# Fitting a nanobody to the helices and loop of a bacterial cyclase

The target here is a bacterial cyclase, and the site on it poses a problem of mixed chemistry. Its helices and a short loop are rich in alanine and glycine, which leave backbone exposed and offer little side chain to grip. Among them lie a few larger hydrophobic groups and charges of both signs. A binder has to cover the greasy parts without stranding polar atoms away from water.

Target sequence: MPFVVRIEHSVPSFEKWKQAFDGDPADRKGSGVRRYQILRPQDDPNYVMIDLEFDTAGDAERFLRALERIWSGAGKAFMHNARARVAARVEAKEL

Starting binder, a 122-residue nanobody: QVQLQESGGGLVQAGGSLRLSCAKSGRGFRIRVMGWFRQAPGKEREFVAAIMWNNGFTNYADSVKGRFTILRDKGMNTAYLQMNSLEPEDTAVYYCAALARNLRTKEFEEFWGQGTQVTVSS

Structure prediction before any mutation:
Amino acid sequence: MPFVVRIEHSVPSFEKWKQAFDGDPADRKGSGVRRYQILRPQDDPNYVMIDLEFDTAGDAERFLRALERIWSGAGKAFMHNARARVAARVEAKEL
Amino acid sequence: QVQLQESGGGLVQAGGSLRLSCAKSGRGFRIRVMGWFRQAPGKEREFVAAIMWNNGFTNYADSVKGRFTILRDKGMNTAYLQMNSLEPEDTAVYYCAALARNLRTKEFEEFWGQGTQVTVSS
Repeated sequence: MPFVVRIEHSVPSFEKWKQAFDGDPADRKGSGVRRYQILRPQDDPNYVMIDLEFDTAGDAERFLRALERIWSGAGKAFMHNARARVAARVEAKEL
Repeated sequence: QVQLQESGGGLVQAGGSLRLSCAKSGRGFRIRVMGWFRQAPGKEREFVAAIMWNNGFTNYADSVKGRFTILRDKGMNTAYLQMNSLEPEDTAVYYCAALARNLRTKEFEEFWGQGTQVTVSS
């Protein structure tokens, strides 16, 4: 899965944010997301970092456009100040 | 084509209640989010409430928290806005909005109803 959409933003309540995330408005599986992880900085529990993995750059880019539409429309009620970008996976190794 | 039809608006005295409905009709789209917005005369349209279609999670504007409740009936493709303890400041045209995914193209589209008037008198 060589492409990642990386999303970062503050969350006033992680628990409330997680319920919205689990509502899956972008249809992660139907959009080609193969795996995702959610991280919280140890020094800032009101912040989230999400990596969503895709097989192709095209699927990743379409998913990012879908998120932007959700954030600008009715889904805006559930998102605050998100930063998002598509990245290529350069290396992943188990040591 | 997808259409959203609002109903349930009207005139009510302060302290009263109304229930708005918004029914989605048409094929080819799957609802992901439904919500309500309102616009009072001379003001900009503002968010009221929204519901995630899949898990029912809700969010509300601060001005309506504790007084308004958004609900959904997935089988009827309908959202409801229960409005209690209405105040004259709630007077506005209420618009339903839906974010839906085109089942053929997989693209997302936003749909809006024509609006329903709510008038709250003193």

Residues are numbered sequentially along each chain, not by an antibody scheme, and CDR1, CDR2 and CDR3 are the nanobody's variable loops. Each variant applies script-chosen swaps to the template, meaning the best design so far. Every structure, gain, loss and neutral effect described here is a computational estimate, not a measurement.

## 1. Positions 30 and 57

What happens with R to W at position 30 and F to M at position 57? In CDR1, R30 forms a salt bridge with target D27. In CDR2, F57 rests against target K16, Q19, A20 and F78.

Result: The pair is predicted to be tolerated, and the template stays. W30 only grazes D27, while M57 keeps the ring's partners. This suggests that the salt bridge is dispensable and that flexible, nonpolar methionine can cover the same patch.

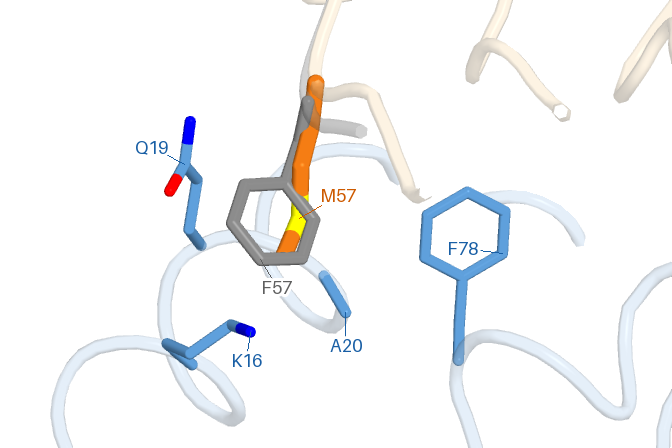
F to M at position 57, with the old side chain gray, the new one orange, and target K16, Q19, A20 and F78 blue. Dashes in these pictures mark polar contacts in a single prediction; the text counts only contacts that most of the models share.

## 2. Positions 57 and 110

How about F to T at position 57 with E to N at position 110? F57 covers the patch around target F78, while E110 in CDR3 touches target G73 and hydrogen-bonds to the A74 backbone.

Result: This variant is predicted to be advantageous and becomes the template. T57 lets go of K16 and F78 but hydrogen-bonds to the target's Q19 backbone. N110 bonds to target S72 and the R69 backbone. Either set of polar contacts could account for the gain.

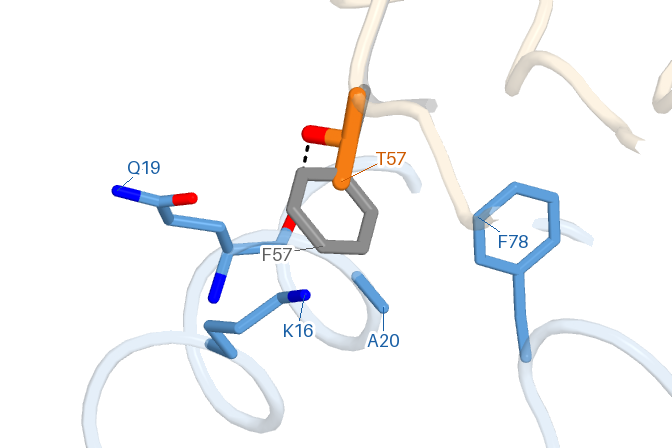
F to T at position 57, beside target K16, Q19, A20 and F78.

## 3. Position 33

What does V to D at position 33 do? This CDR1 valine nestles against target A74, G75 and F78.

Result: Predicted to be severely damaging, the swap is dropped. D33 still meets A74 and F78, but binder R32 and T57 lose hydrogen bonds to the target backbone. The likely cost is stripping water from a carboxylate and giving it nonpolar neighbours in return.

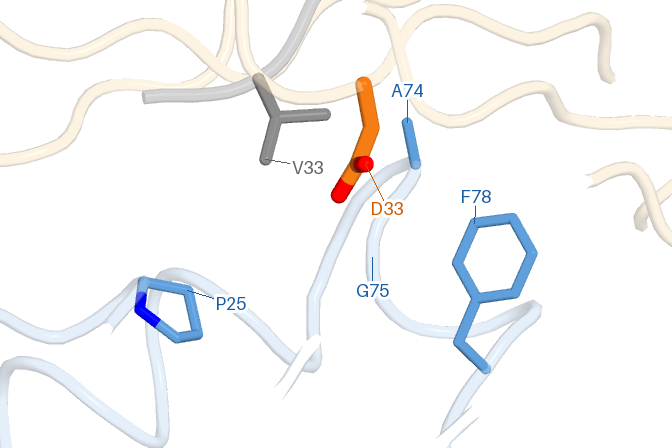
V to D at position 33, among target P25, A74, G75 and F78.

## 4. Position 54

What follows from N to D at position 54? This CDR2 asparagine hydrogen-bonds to the backbone of target G23.

Result: The swap is predicted to be tolerated but is not kept. D54 merely brushes G23, and binder R30 regains a salt bridge with target D27. Position 54 probably sees enough water to accommodate a charge.

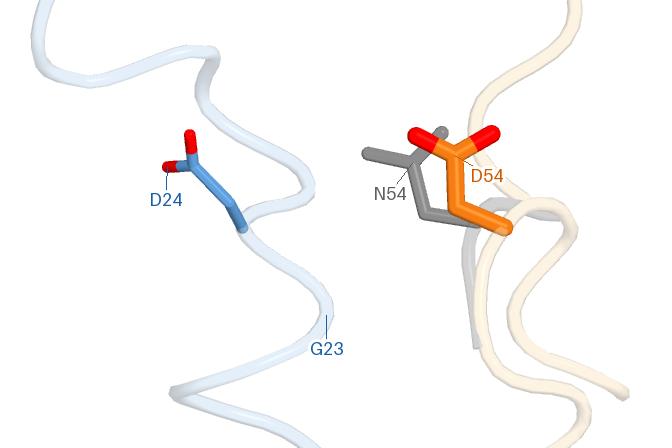
N to D at position 54, near target G23 and D24.

## 5. Positions 33 and 57

What comes of V to I at position 33 plus T to F at position 57? V33 touches target A74, G75 and F78. T57 contacts target Q19 and A20, bonding to the Q19 backbone.

Result: Together they are predicted to be advantageous, and both enter the template. I33 trades G75 for target P25, and F57 again reaches target K16 and F78, though binder N110 loses its bond to target S72. Broader hydrophobic coverage is a plausible cause, but neither swap can be credited alone.

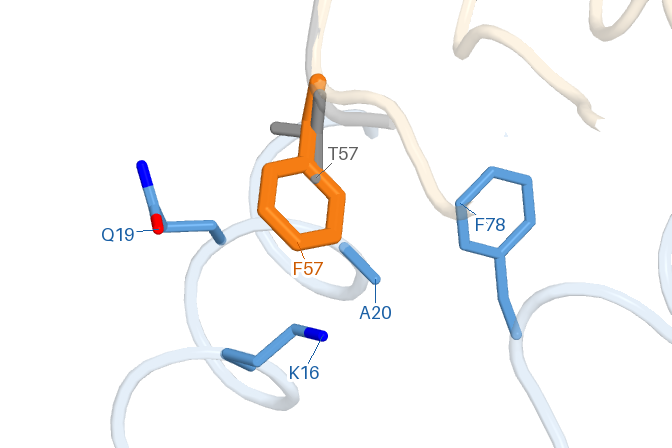
T to F at position 57, with target K16, Q19, A20 and F78.

## 6. Positions 57 and 98

How does the design respond to F to Q at position 57 and A to V at position 98? F57 spans target K16, Q19, A20 and F78, whereas A98 in CDR3 scarcely reaches target A74.

Result: The combination is predicted to be tolerated, leaving the template unchanged. Q57 stays against Q19, A20 and F78 and hydrogen-bonds to the K16 and A20 backbones, perhaps compensating for the missing ring. V98 makes no lasting contact.

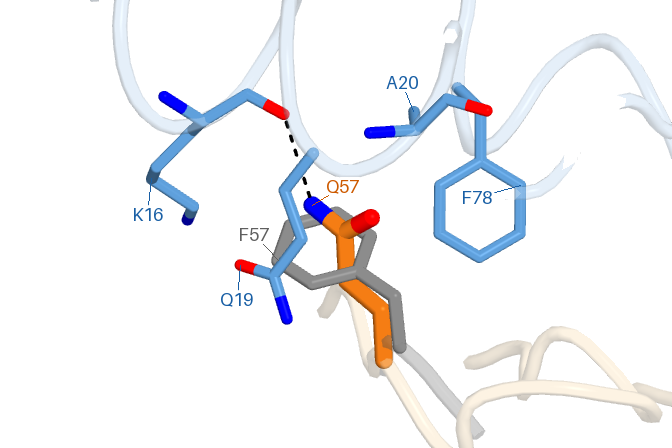
F to Q at position 57, facing target K16, Q19, A20 and F78.

## 7. Positions 33 and 110

What about I to L at position 33 with N to K at position 110? I33 sits against target P25, A74 and F78, and N110 bonds to the target's R69 backbone.

Result: This variant is predicted to be severely damaging and is discarded. L33 retains only A74, K110 leans on R69 without the hydrogen bond, and packing by binder F37, F47 and A50 is disturbed. Leucine's different branching may fit poorly, lysine may be repelled by the arginine, or both.

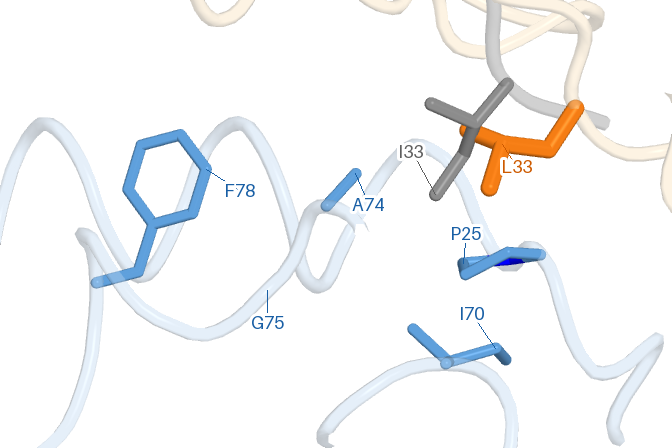
I to L at position 33, amid target P25, I70, A74, G75 and F78.

## 8. Positions 33 and 109

What is the effect of I to T at position 33 and E to G at position 109? I33 contacts target P25, A74 and F78, while E109 in CDR3 just skims target R69.

Result: The prediction is that the pair is severely damaging, so neither is kept. T33 holds only F78, and G109 has no stable partner. A smaller, polar side chain may underfill the hydrophobic patch, and glycine may also loosen CDR3.

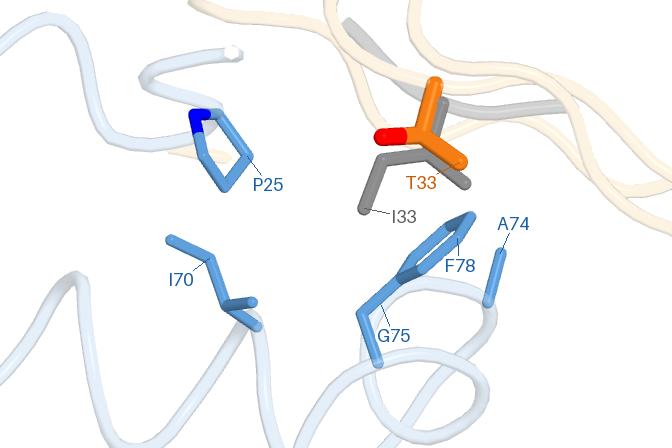
I to T at position 33, with target P25, I70, A74, G75 and F78.

## 9. Positions 57 and 101

How do F to I at position 57 and R to V at position 101 fare? F57 lies across target K16, Q19, A20 and F78. R101 in CDR3 forms a salt bridge with target D27 and a hydrogen bond with S31.

Result: They are predicted to be damaging, and the template stands. I57 touches only Q19, and V101 loses regular contact with the target. Reduced packing or the broken charge pair could be responsible.

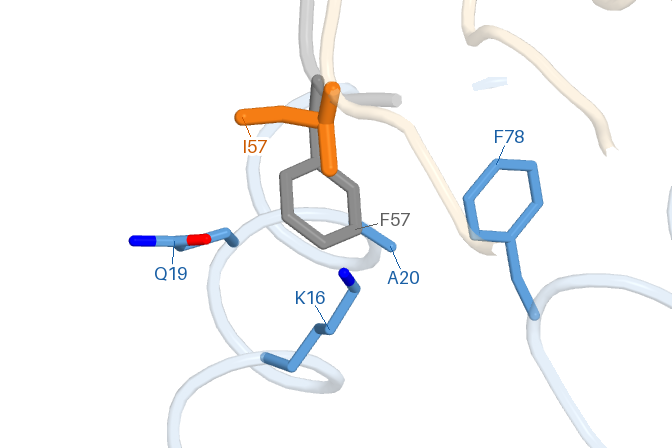
F to I at position 57, next to target K16, Q19, A20 and F78.

## 10. Position 50

What does A to M at position 50 bring? This CDR2 alanine sets its methyl group against target F78.

Result: The swap is predicted to be damaging and is left behind. M50 still touches F78, but binder I33 no longer does, and binder N59 loses its bond to the target's A77 backbone. The longer side chain appears to crowd its neighbours.

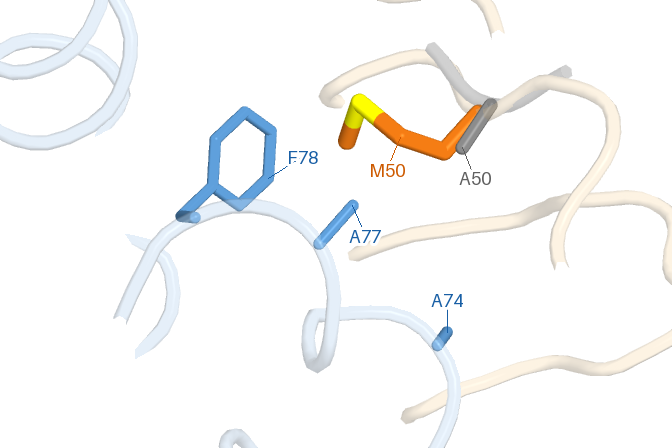
A to M at position 50, near target A74, A77 and F78.

## 11. Position 110

Does N to Q at position 110 change anything? The template's asparagine hydrogen-bonds to the backbone of target R69.

Result: Glutamine is predicted to be damaging, so asparagine stays. Q110 instead touches target G73 and bonds to the A74 backbone, as the original glutamate did. Since the amide is preserved, the extra methylene probably carries it past its better partner.

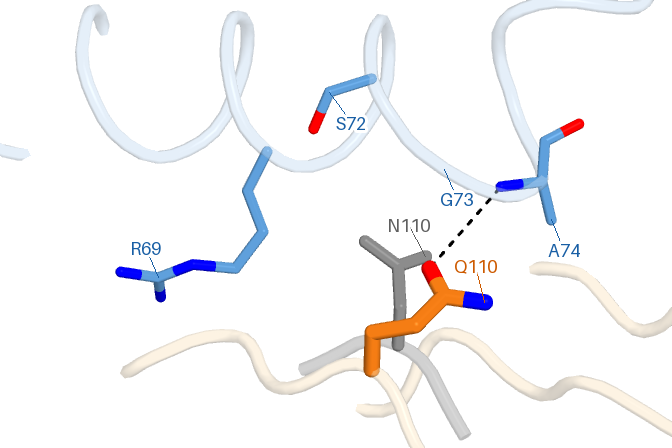
N to Q at position 110, alongside target R69, S72, G73 and A74.

## 12. Positions 54 and 99

Where do N to R at position 54 and L to F at position 99 lead? N54 now lightly brushes target G23 and D24, and L99 in CDR3 rests on target I70.

Result: The pair is predicted to be tolerated and is not adopted. R54 remains peripheral. F99 adds target P25, A66 and R69 to its contacts, but binder I33 slips off target F78, so gains and losses may cancel.

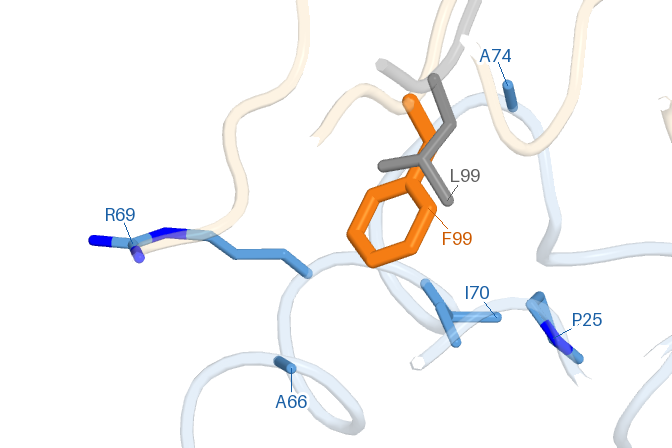
L to F at position 99, among target P25, A66, R69, I70 and A74.

## 13. Positions 55 and 109

What happens with N to H at position 55 and E to L at position 109? N55 in CDR2 bonds to the target's Q19 backbone and touches G23. E109 hardly meets target R69.

Result: Predicted to be damaging, this variant is set aside. H55 moves its hydrogen bond to the G23 backbone, and L109 finds no consistent partner. The contacts do not clearly explain the decline.

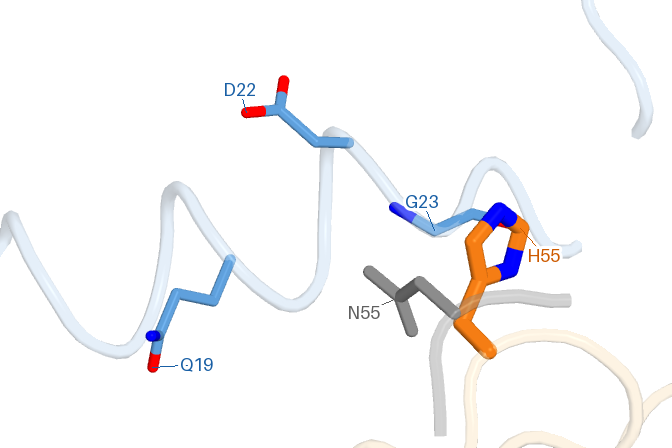
N to H at position 55, beside target Q19, D22 and G23.

## 14. Position 57

What does F to I at position 57 do by itself? The ring contacts target K16, Q19, A20 and F78.

Result: Isoleucine is predicted to be tolerated, though the template keeps phenylalanine. I57 again touches only Q19. Variant 9 has the same template, so its decline points to the loss of binder R101, at least alongside I57.

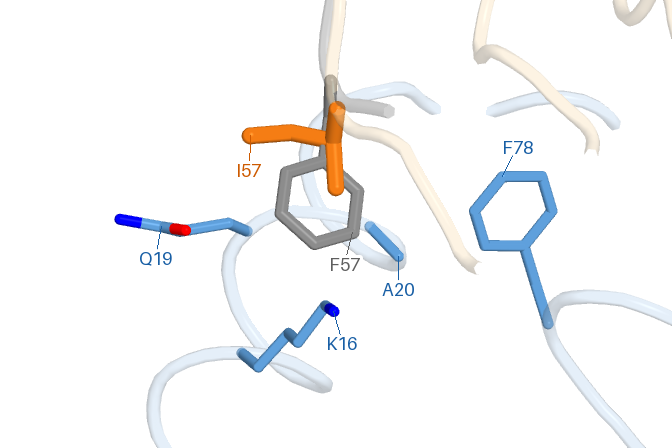
F to I at position 57, shown with target K16, Q19, A20 and F78.

## 15. Position 50

How does A to L at position 50 turn out? The alanine sits directly against target F78.

Result: Leucine is predicted to be damaging and is not retained. L50 meets F78, but as with methionine, binder I33 loses that residue and binder N59 loses its bond to target A77. Crowding again seems likely, and new salt bridges from binder E107 to target R62 and R65 do not make up the loss.

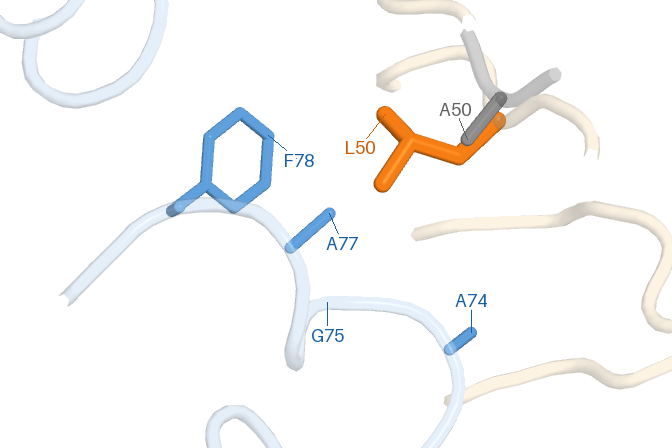
A to L at position 50, with target A74, G75, A77 and F78.

## 16. Position 108

What comes of F to P at position 108? This CDR3 phenylalanine touches target A26 and A66, and its backbone hydrogen-bonds to target R69.

Result: Proline is predicted to be advantageous and joins the template. P108 keeps A66 and the backbone bond while exchanging A26 for target I70. Binder E107 gains a salt bridge with R69, although binder R32 and R101 lose their bonds to target P25 and S31. Proline's restricted backbone may hold CDR3 in a shape that suits the helix.

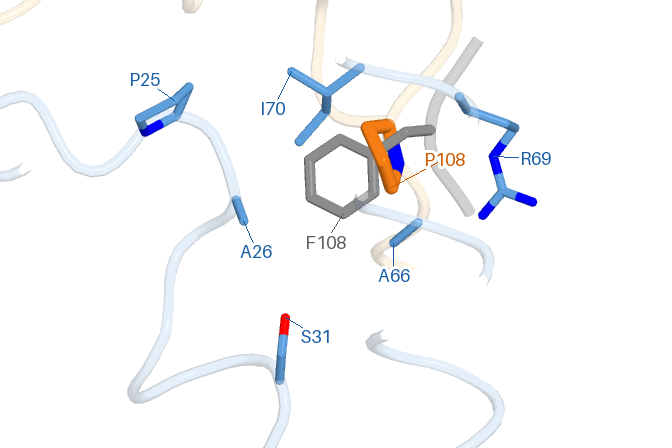
F to P at position 108, amid target P25, A26, S31, A66, R69 and I70.

## 17. Position 110

What about N to E at position 110, which restores the starting residue? N110 still bonds to the target's R69 backbone.

Result: The reversal is predicted to be damaging, and the template holds. E110 returns to target G73 and the A74 backbone, while binder F37 loses contact with A74. Neutral glutamine behaves similarly, so length probably matters more than charge.

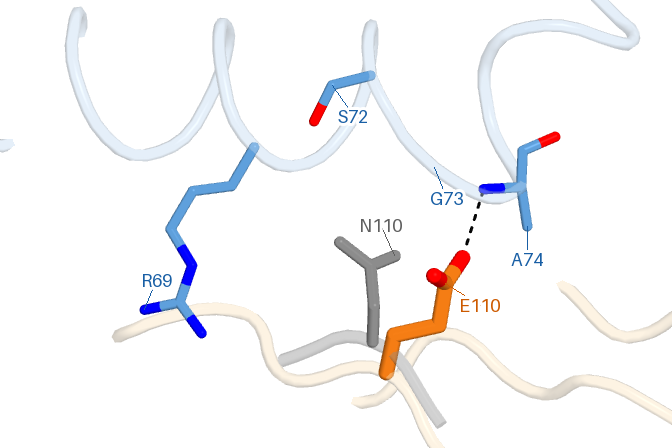
N to E at position 110, near target R69, S72, G73 and A74.

## 18. Position 57

How does F to I at position 57 fare with binder P108 in place? F57 still covers target K16, Q19, A20 and F78.

Result: Here the swap is predicted to be damaging, so phenylalanine remains. I57 keeps only Q19, exactly as in variant 14, so these contacts do not explain the different outcome. The ring's value may depend on the rest of the interface.

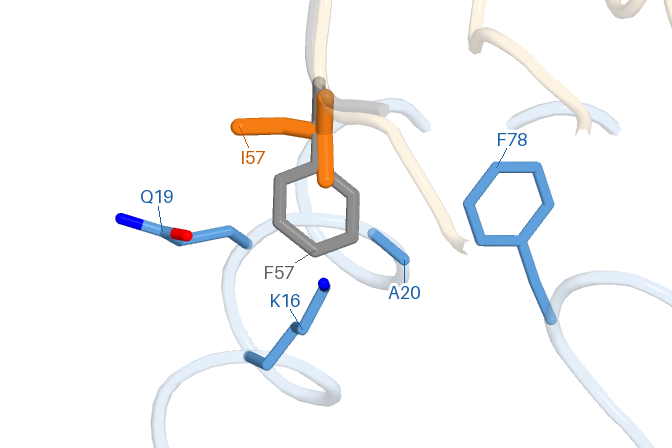
F to I at position 57, beside target K16, Q19, A20 and F78.

## The final design

The best design is variant 16, predicted to be strongly advantageous over the start, with a confidently modelled interface. It carries V to I at position 33, F to P at position 108 and E to N at position 110.

Final sequence: QVQLQESGGGLVQAGGSLRLSCAKSGRGFRIRIMGWFRQAPGKEREFVAAIMWNNGFTNYADSVKGRFTILRDKGMNTAYLQMNSLEPEDTAVYYCAALARNLRTKEPENFWGQGTQVTVSS

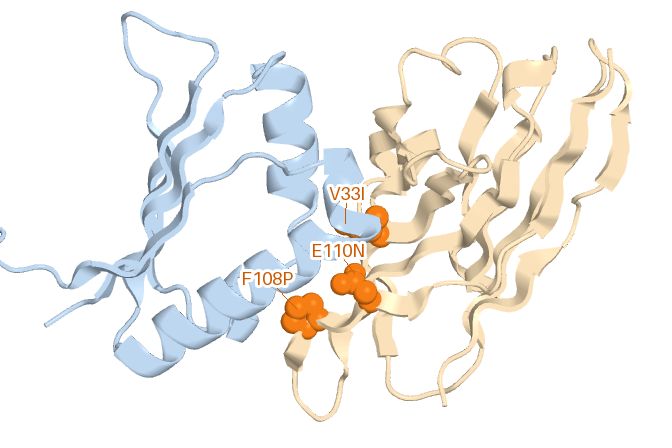
The whole final complex, with the target pale blue, the binder pale orange and the side chains that differ from the start as orange spheres.

## What this target wants from a binder

The predictions favor a closely fitted hydrophobic centre over target P25, A74 and F78. Binder I33, A50, M52 and F57 supply it, flanked by the framework's F37 and F47, although positions 37, 47 and 52 are never varied. Isoleucine suits position 33, and position 50 does best kept small. Position 57 is more forgiving, with phenylalanine the safest choice.

Around that centre, the models favor arginine at 101 to pair with target D27, proline at 108 against target A66 and I70, and a short amide at 110 to meet the target's R69 backbone. Binder R32, N55 and N59 bond to other exposed backbone, while E107 pairs with target arginines.

The clearest things to avoid are an acid at 33, bulk at 50 and longer side chains at 110. Paired swaps also cast doubt on leucine or threonine at 33 and on removing R101. At this site, a side chain's size and reach appear to matter as much as its chemical class.